Reading the Interface of a Designed Minibinder on a PadR Family Regulator

The surface at stake is a patch where helices, strands and loops of the target meet, rich in arginine and lysine, with tyrosines and a proline among them. The target is a PadR family transcriptional regulator from Chloroflexota, and the binder is a 63-residue minibinder. Structures and outcomes here are all computed; no laboratory measurement of affinity supports them.

Target sequence: MKIESSPQLLLLGLLAREPMHGYELYQNLTSSPLGRVWYLGRSQMYKLLKELEALGYVEGRREVQENRPAKKIYHITPPGREAFLRWLETPIATPRLIRVEFLAKLFLARPLGLQTTGRVVDMQIAACRRRLSRLQEEASDEGFEHLVFRFRSGQIQAIIDWLEYCRAMLLDQGMSL
Starting binder sequence: SEEEEREIGESMDAVMAAENKEELAEVAKEYLRQVRARQRASGGPALSRETLDLIEYLRSLLQ

Predicted complex (target, then binder):
Amino acid sequence: MKIESSPQLLLLGLLAREPMHGYELYQNLTSSPLGRVWYLGRSQMYKLLKELEALGYVEGRREVQENRPAKKIYHITPPGREAFLRWLETPIATPRLIRVEFLAKLFLARPLGLQTTGRVVDMQIAACRRRLSRLQEEASDEGFEHLVFRFRSGQIQAIIDWLEYCRAMLLDQGMSL
Amino acid sequence: SEEEEREIGESMDAVMAAENKEELAEVAKEYLRQVRARQRASGGPALSRETLDLIEYLRSLLQ
């Protein structure tokens, strides 16, 4: 079975940094820049963690405590890490989703290093440029279809311009975004 | 509140660690004890929506 939901991949990306209790994971999610662009409820997060355990992408390890109920520490597994990295390096096909999901990819890629983060940006730019080229080959010069073309190509060009800005920020400044 | 957020988070971590209904019952007892202690300290205000949601969730698990 494959992960089809971006929230599960966000959780994997956070756990790729270090193992965490659920409350720590929730705090990292809600207090980070991700929390400003991606809403995830507490109960939904725990449901997704259960699903990730069932897939073998996360392992919950029981931690016994004196005079308190036991707690669970979540660890990403090797298959989970592979799924996260594969997602990270797969360009987003749907222009409407790039704003939110790509920001999440940048945030999660940054701790992995400038080379990995640069590759994520470059692959997304290339995918957007291929899509723009295909639209241009299919463009109509007349009528309603030309208006549709101008709308779609304008959207993709704006996304490319923004991605070029991201790349310049990463390469020229060497700083975190 | 920050205290309420910690209570909920720790209780959910314990729910996820529980291996049977007896452990879930102990989680519920400890959580309700904490909620009651906080209410007494603050004069008995209405419970937050988040607290009510967790109580309902625990009840559903103990069915």
């Amino acid at each position: 079975m494959k992960i089809e939901s971006s929230p599960q991949l966000l959780l994997l990306g956070l756990l790729a940094r270090e193992p965490m209790h659920g409350y720590e994971l929730y705090q990292n999610l809600t207090s980070s820049p991700l929390g400003r662009v991606w809403y995830l409820g507490r109960s939904q997060m725990y449901k997704l963690l259960k699903e990730l355990e069932a897939l073998g992408y996360v392992e919950g390890r029981r931690e016994v405590q004196e005079n308190r109920p036991a707690k669970k520490i979540y660890h990403i597994t090797p298959p989970g890490r592979e799924a996260f990295l594969r997602w990270l390096e797969t360009p987003i096909a749907t222009p409407r989703l790039i704003r939110v999901e790509f920001l999440a990819k940048l945030f999660l890629a940054r701790p992995l290093g400038l080379q990995t983060t640069g590759r994520v940006v470059d692959m997304q730019i290339a995918a957007c440029r291929r899509r723009l080229s295909r639209l241009q080959e299919e463009a109509s010069d007349e009528g309603f279809e030309h208006l549709v073309f101008r709308f779609r190509s304008g959207q993709i060009q704006a996304i490319i311009d923004w991605l070029e800005y991201c790349r310049a920020m990463l390469l020229d400044q060497g700083m975190s975004l | 509140s920050e205290e309420e957020e910690r209570e909920i988070g720790e209780s959910m971590d314990a729910v996820m660690a529980a291996e049977n209904k007896e452990e879930l019952a102990e989680v519920a007892k400890e959580y309700l004890r904490q909620v009651r202690a906080r209410q007494r300290a603050s004069g008995g205000p209405a419970l937050s929506r988040e607290t009510l949601d967790l109580i309902e969730y625990l009840r559903s698990l103990l069915q």

In the starting model, the binder's first helix does much of the work. E10 pairs with the target's K71 and packs on Y23. D13 hydrogen-bonds to the backbone of G22 and Y23 and to Y46. M12 and M16 pack on Y46, and A14 sits on P69. A17 lies against A70, K71 and K72, while its backbone hydrogen-bonds to R62. Nearby, E5 pairs with R42, E23 pairs with R62, and V27 packs on P69.

This starting design is the first reference. Each variant below is compared with the reference of the moment and replaces it only if predicted to be better. Mutated residues are always the binder's.

1. Problem: M12, in helix 1, packs on the target's Y46. True or false: relative to the reference, M12Y is predicted to favor binding to the target. Solution: False; it is predicted to disfavor binding, and the reference stays. The model does not place the variant reliably, so no new contacts can be read. Tyrosine is bulkier and more polar than methionine, which may suit this packing less well.

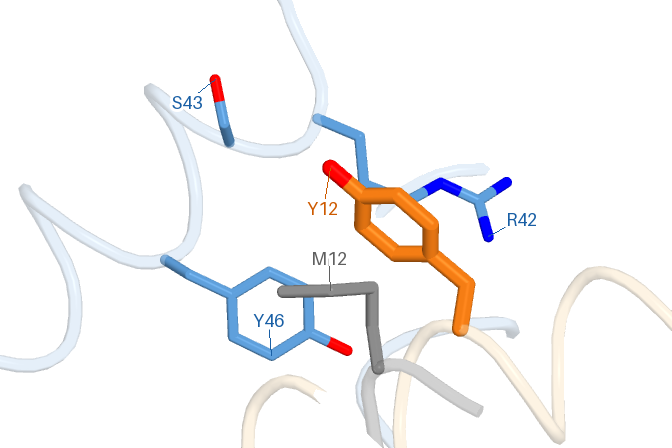
Close-up of M12Y near the target's R42, S43 and Y46, with the old side chain gray, the new one orange and the target's residues blue. These views use one predicted model apiece and draw its polar contacts as dashes; the text follows the consensus of the predictions, so the two can differ.

2. Problem: E10 pairs with K71 and packs on Y23, D13 hydrogen-bonds to Y46 and to the backbone of G22 and Y23, and A14 packs on P69. Is the predicted effect of E10Y/D13Y/A14Y on affinity positive, negative, or null? Solution: Negative, and by a large margin; the reference stays. The new side chains have no trustworthy placement. A likely factor is the removal of two negative charges facing a basic surface, though the three mutations cannot be separated.

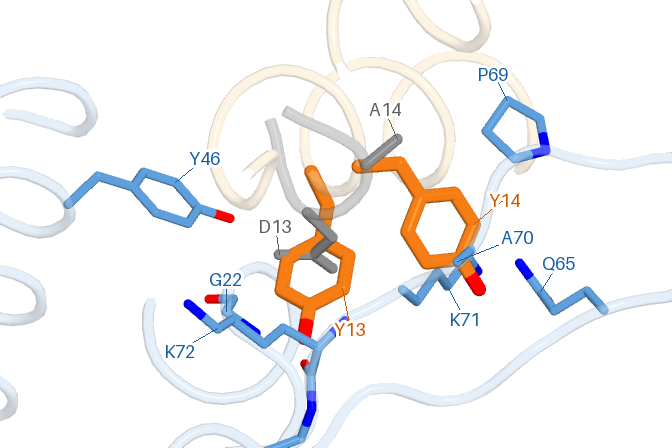
Close-up of D13Y and A14Y, the variant laid onto the earlier design's pose, with target residues including G22, Y46, P69 and K71.

3. Problem: I8 packs on the target's R42, while V15 in helix 1 and A37 in helix 2 have no steady contact with the target. Would you expect I8L/V15A/A37R to help this binder engage the target? Solution: No, it is predicted to hinder engagement, and the reference stays. The variant's pose is too uncertain to read. I8L is a mild change and the other two sites lie off the interface, so the contacts do not explain the result.

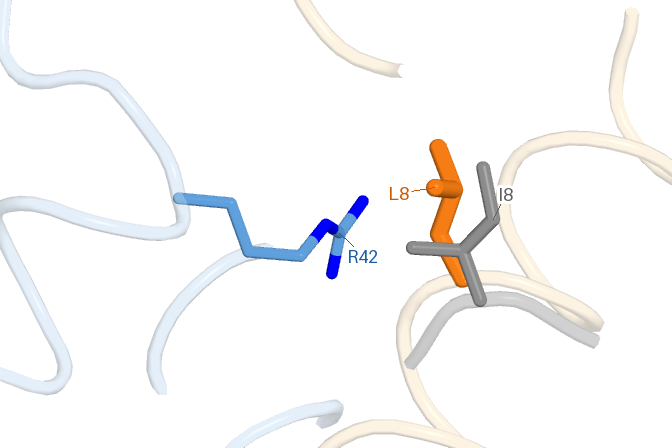
Close-up of I8L beside the target's R42.

4. Problem: D13 holds the backbone of G22 and Y23 and bonds to Y46, A14 packs on P69, and M16 packs on Y46 and K50 while its backbone bonds to K72. True or false: relative to the reference, D13Y/A14F/M16Y is predicted to favor binding. Solution: False; it is predicted to disfavor binding strongly, and the reference stays. Again no dependable pose emerges. Exchanging the small, charged D13 for a large neutral ring probably contributes, but three neighboring sites change together.

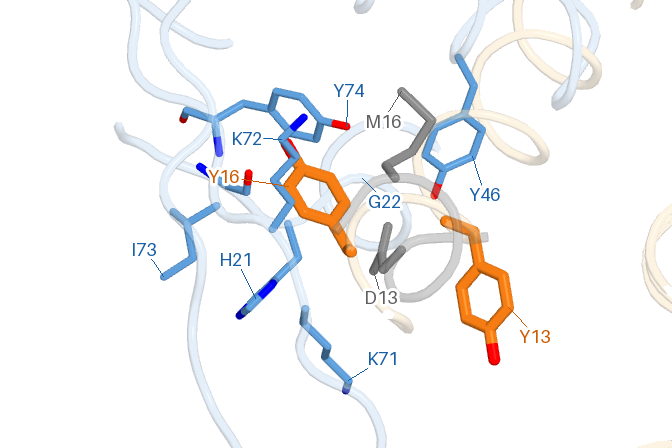
Close-up of D13Y and M16Y, the variant laid onto the earlier design's pose, with target residues including G22, Y46, K71 and K72.

5. Problem: A14 packs on the target's P69, while E7 in helix 1 and E50 in helix 3 have no steady contact. Is the predicted effect of E7Y/A14R/E50N on affinity positive, negative, or null? Solution: Positive; the variant becomes the new reference. R14 still packs on P69 and now on K71 too, despite sitting near the like charges of R68 and K71. Y7 and N50 make no steady contact, and I8 loses its packing on R42. Arginine's longer side chain may simply cover more surface, but the gain belongs to the set, not to any one mutation.

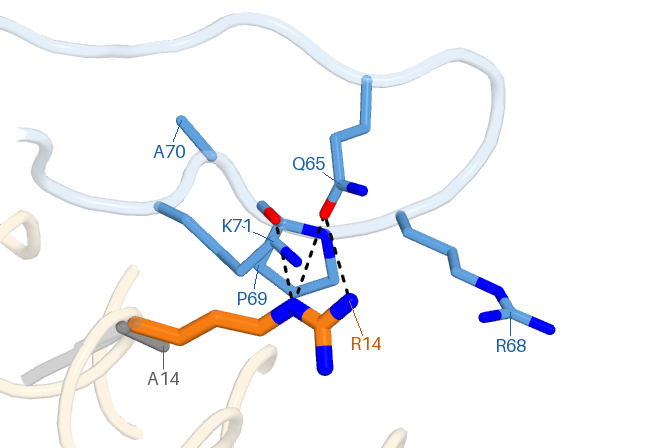
Close-up of A14R near the target's Q65, R68, P69, A70 and K71.

6. Problem: E26, in helix 2, has no steady contact with the target. Would you expect E26R to help this binder engage the target? Solution: Yes, it is predicted to help, and the variant becomes the new reference. Yet R26 makes no steady contact either, and no other contact changes notably. The interface offers no explanation for this gain.

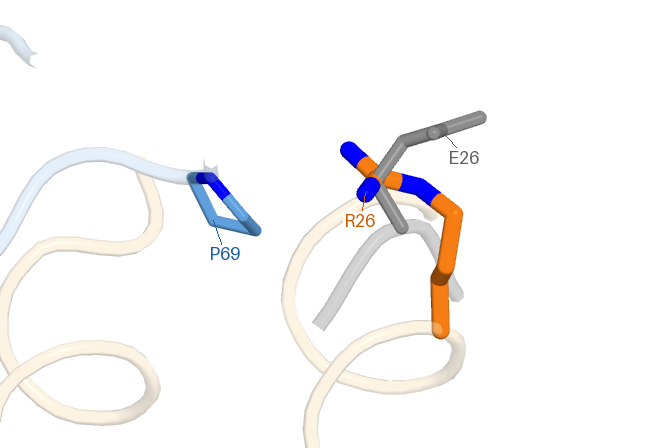
Close-up of E26R, with the target's P69 drawn.

7. Problem: A17 packs on K71 and K72 and its backbone bonds to R62; in helix 3, D53 only grazes S43, and L54 now packs on R42 and S43. True or false: relative to the reference, A17F/D53R/L54E is predicted to favor binding. Solution: False; it is predicted to disfavor binding by a wide margin, and the reference stays. The new contacts cannot be read with confidence. Phenylalanine is much larger than alanine and may not fit where A17 lies close to the target, but the blame cannot be divided.

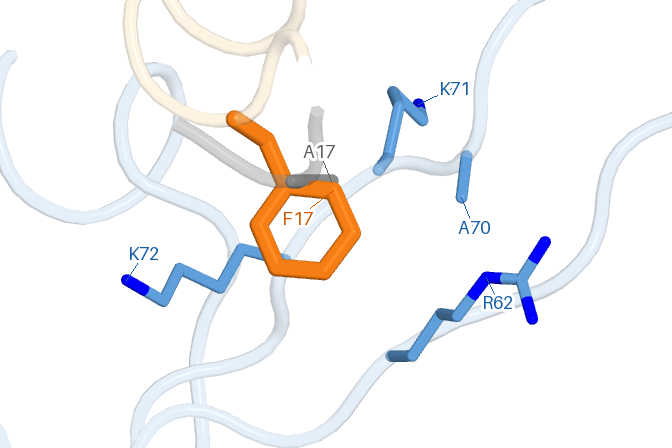
Close-up of A17F near the target's R62, A70, K71 and K72.

8. Problem: in the current reference Y7 packs on the target's R68, R14 on P69 and K71, and L54 on R42 and S43. Is the predicted effect of Y7Q/R14Y/L54D on affinity positive, negative, or null? Solution: Negative, and strongly so; the reference stays. Y14 keeps the packing on P69 and K71, and D54 even gains a salt bridge with R42, but Q7 has no steady contact and D13 loses its backbone-to-backbone bond with K72. One new charge pair evidently does not offset the rest, perhaps because nonpolar packing at L54 is given up.

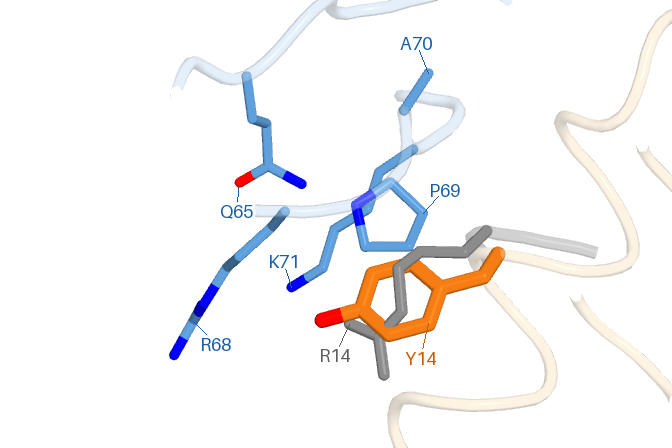
Close-up of R14Y near the target's Q65, R68, P69, A70 and K71.

9. Problem: G9, in helix 1, lightly brushes the target's Y23 and R42. Would you expect G9R to help this binder engage the target? Solution: No, it is predicted to hinder engagement severely, and the reference stays. R9 brushes the same two residues, but R6 loses its packing on Y23 and N50 loses a hydrogen bond to the backbone of R42. A long, positively charged side chain beside R42 is a plausible source of the disturbance.

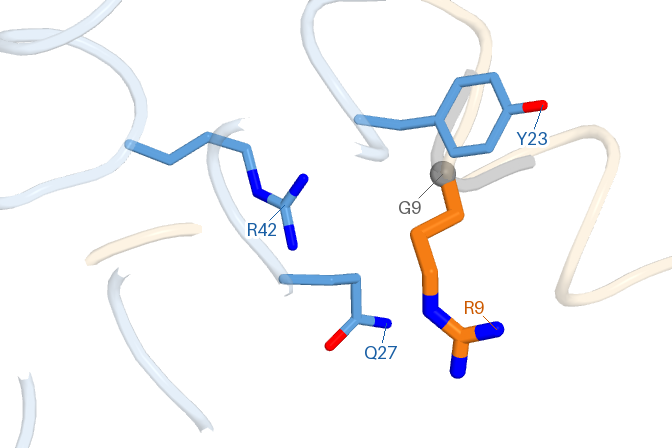
Close-up of G9R near the target's Y23, Q27 and R42.

10. Problem: E23 pairs with the target's R62, L54 packs on R42 and S43, and L61 barely reaches K50. True or false: relative to the reference, E23K/L54F/L61E is predicted to favor binding. Solution: False; it is predicted to disfavor binding, and the reference stays. K23 now faces R62 with like charge, and F54 and E61 have no steady contact. N50 also loses its bonds to Y26 and the backbone of R42, although E5 gains a salt bridge with R42. The reversed charge at position 23 probably hurts, alongside the other changes.

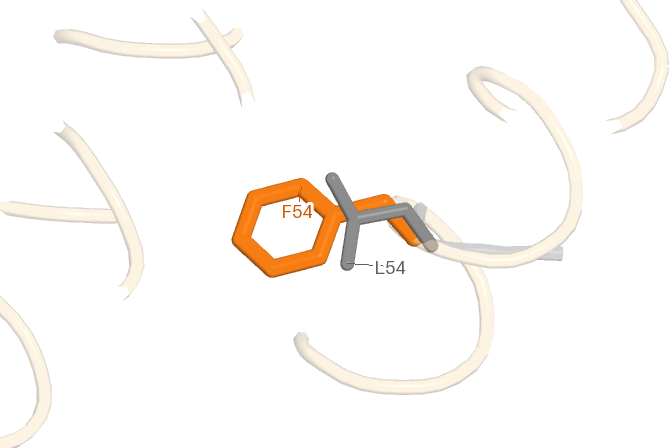
Close-up of L54F, the old binder laid onto the new pose, with no target residue close enough to be drawn.

11. Problem: E5, in the loop before helix 1, has no steady contact in the current reference. Is the predicted effect of E5P on affinity positive, negative, or null? Solution: Positive; the variant becomes the new reference. P5 itself only skims Y23, but its neighbor E4 now packs on R42 and forms a salt bridge with it, and R14 gains a hydrogen bond to Q65. Some packing by Y7, E10 and D13 is lost. Proline is rigid, so it may help hold the loop in a shape that favors E4.

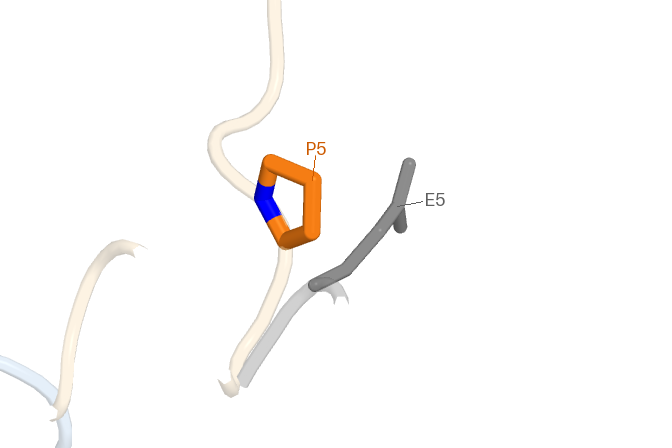
Close-up of E5P, with no target residue close enough to be drawn.

12. Problem: E4 pairs with the target's R42, R6 packs on Y23, and R14 bonds to Q65 and the backbone of P69 while packing on P69 and K71. Would you expect E4Q/R6A/R14Y to help this binder engage the target? Solution: No, it is predicted to hinder engagement greatly, and the reference stays. Q4 and A6 have no steady contact; Y14 still packs on P69, A70 and K71 but loses both hydrogen bonds. Glutamine lacks the charge that pairs with R42, a likely part of the loss, though not one that can be isolated.

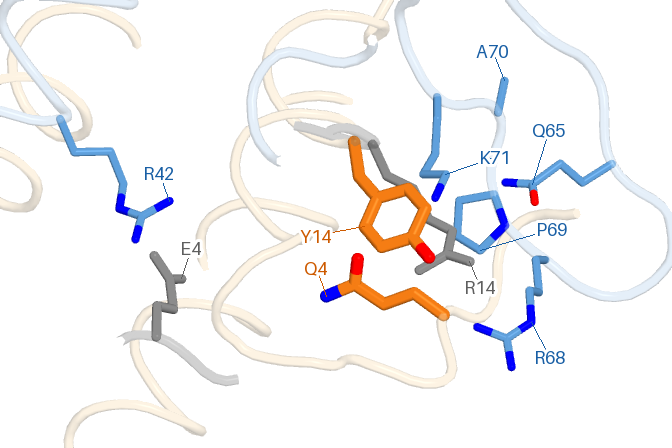
Close-up of E4Q and R14Y, with target residues including R42, Q65, P69 and K71.

13. Problem: R6 packs on the target's Y23, E10 packs on and pairs with K71, and A18, in a loop, barely meets R62. True or false: relative to the reference, R6K/E10K/A18P is predicted to favor binding. Solution: False; it is predicted to disfavor binding heavily, and the reference stays. No reliable pose is available. K10 would set a positive charge where a negative one met K71, which probably contributes to the joint result.

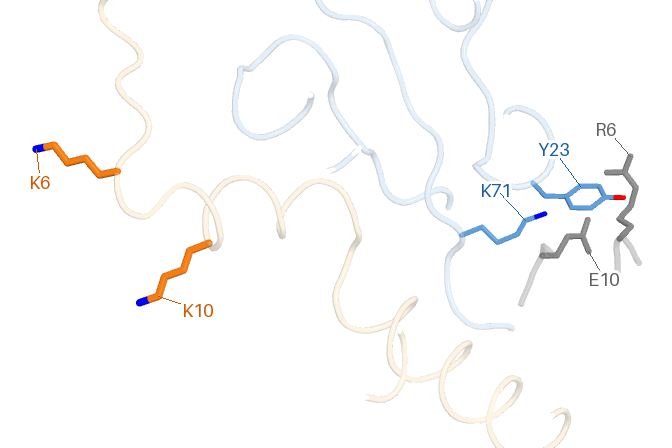
Close-up of R6K and E10K, the variant laid onto the earlier design's pose, with the target's Y23 and K71.

14. Problem: N50, in helix 3, hydrogen-bonds to the target's Y26 and to the backbone of R42, and packs on R42. Is the predicted effect of N50Y on affinity positive, negative, or null? Solution: Negative, by a large margin; the reference stays. Y50 still packs on R42 but makes neither hydrogen bond, and L54 and Y57 lose packing on Y46 and K47. New contacts by D13 and M16 do not compensate. The small polar asparagine seems better suited here than a bulky ring.

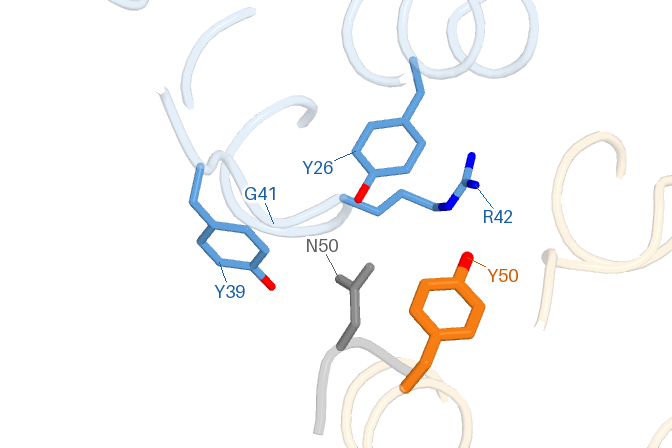
Close-up of N50Y near the target's Y26, Y39, G41 and R42.

15. Problem: A17 packs on the target's K71 and K72, and its backbone bonds to R62. Would you expect A17G to help this binder engage the target? Solution: No, engagement is predicted to be essentially unaffected, and the reference stays. G17 loses the packing but keeps the backbone bond to R62. Alanine's side chain is a single methyl group, so there is probably little to lose.

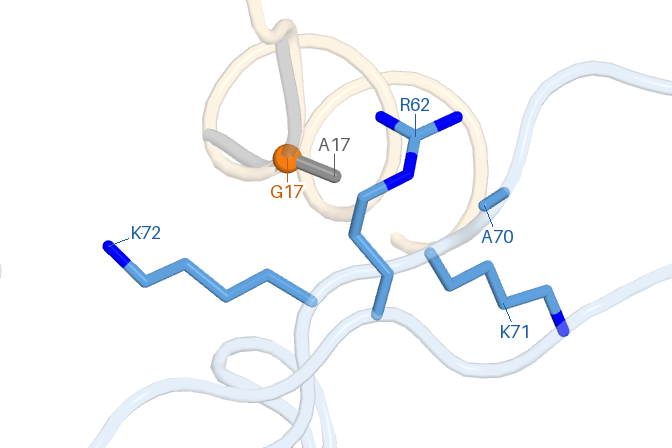
Close-up of A17G near the target's R62, A70, K71 and K72.

16. Problem: E3, near the start of the chain, just brushes the target's Q27. True or false: relative to the reference, E3D is predicted to favor binding. Solution: False; binding is predicted to be about unchanged, and the reference stays. D3 makes only light contact with Y26, Q27 and T30. The charge is the same and the contact slight in both cases, which fits the lack of effect.

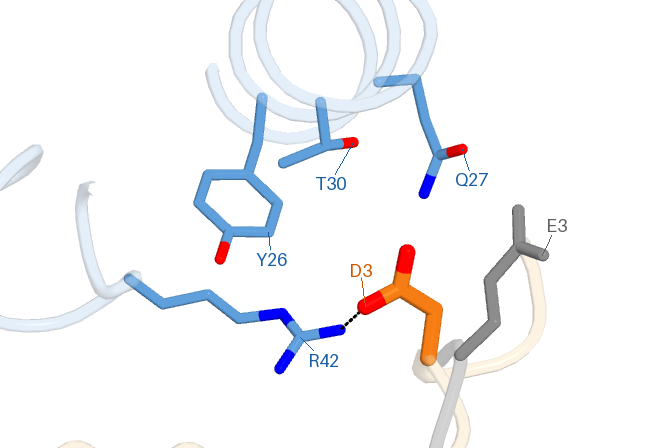
Close-up of E3D near the target's Y26, Q27, T30 and R42.

17. Problem: E4 pairs with the target's R42, A17 packs on K71 and K72, and L54 packs on R42, S43 and Y46. Is the predicted effect of E4D/A17E/L54Y on affinity positive, negative, or null? Solution: Negative, and strongly; the reference stays. The pose is not dependable. Charge alone would favor glutamate beside two lysines, so its greater size may be the trouble at position 17, but the other two mutations could matter as much.

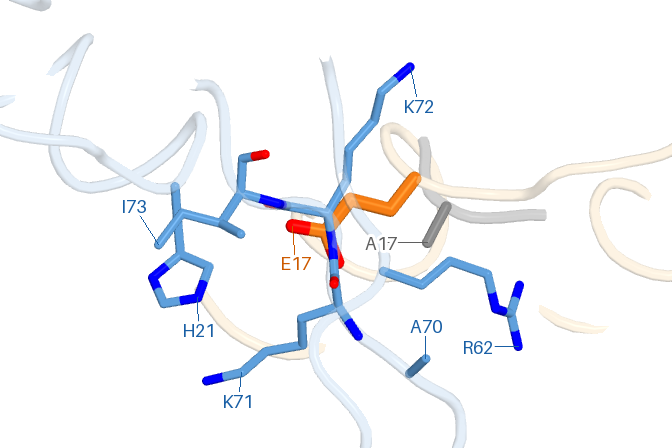
Close-up of A17E, the variant laid onto the earlier design's pose, with target residues including R62, A70, K71 and K72.

18. Problem: P5 skims the target's Y23; D13 packs on H21 and K71 and bonds to the backbone of G22 and Y23; L54 packs on R42, S43 and Y46. Would you expect P5G/D13E/L54V to help this binder engage the target? Solution: No, it is predicted to hinder engagement badly, and the reference stays. The new contacts remain unresolved. Glutamate keeps the charge of D13 but is longer, glycine is more flexible than proline, and valine is smaller than leucine; any of these could contribute.

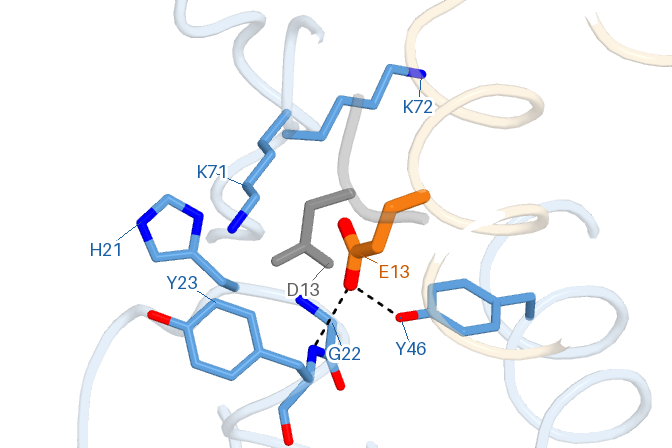
Close-up of D13E near the target's H21, G22, Y23, Y46, K71 and K72.

19. Problem: D53, in helix 3, only grazes the target's S43. True or false: relative to the reference, D53H is predicted to favor binding. Solution: False; it is predicted to disfavor binding by a large margin, and the reference stays. H53 has no steady contact, and neighboring N50 loses all its contacts with Y26 and R42. E30 gains a salt bridge with R68, and D13 gains contacts with G22 and Y46, without rescuing the variant. The loss around N50 is the likeliest link, though its cause is not shown.

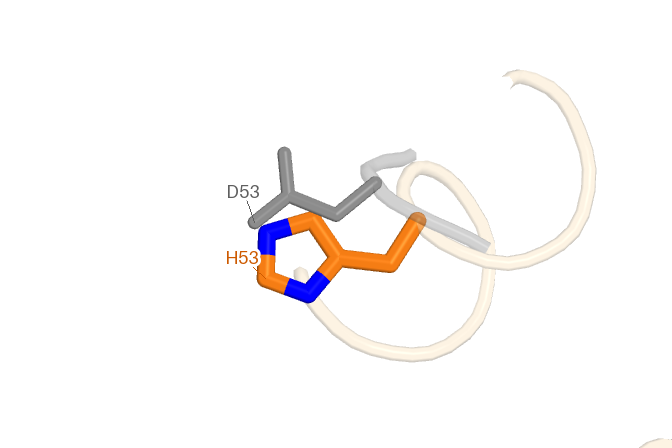
Close-up of D53H, the old binder laid onto the new pose, with no target residue close enough to be drawn.

The overall best is therefore the reference set by E5P, which also carries E7Y, A14R, E50N and E26R. It is predicted to be far better than the starting design.

Final binder sequence: SEEEPRYIGESMDRVMAAENKEELARVAKEYLRQVRARQRASGGPALSRNTLDLIEYLRSLLQ

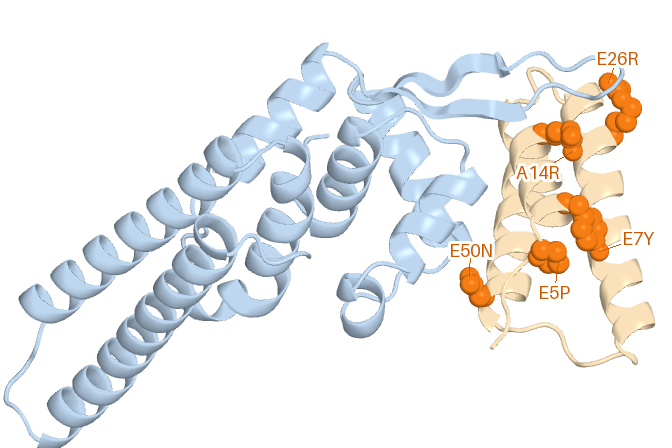
The whole final complex, target pale blue and binder pale orange, with the side chains that differ from the start as orange spheres.

What does this target want from a binder? The predictions favor acidic side chains facing its basic residues: E4 toward R42, E10 toward K71, and E19 and E23 toward R62. D13 belongs with them, but its hydrogen bonds to the backbone of G22 and Y23 seem to ask for a short acid; tyrosine and glutamate there appear only in losing combinations.

Charge is not the whole story. M12 and L54 offer nonpolar packing around Y46, and L54 also covers R42 and S43. M12Y is unfavorable by itself. Every replacement of L54, acidic ones included, sits in a losing combination, so keeping leucine is sensible but unproven. Position 17 tolerates alanine or glycine, while larger residues are suspect.

N50 is best kept small and polar, since N50Y alone is predicted to cost a great deal. R14 can work beside positive charges, apparently through packing and hydrogen bonds to Q65 and the backbone of P69, though its own share of the gain was never isolated.

Avoid a bulky positive residue at G9, and leave D53 alone even though it hardly touches the target. P5 is favored for what happens around it, and R26 is favored for reasons the contacts do not reveal. A residue's value, then, cannot always be read from its own contacts.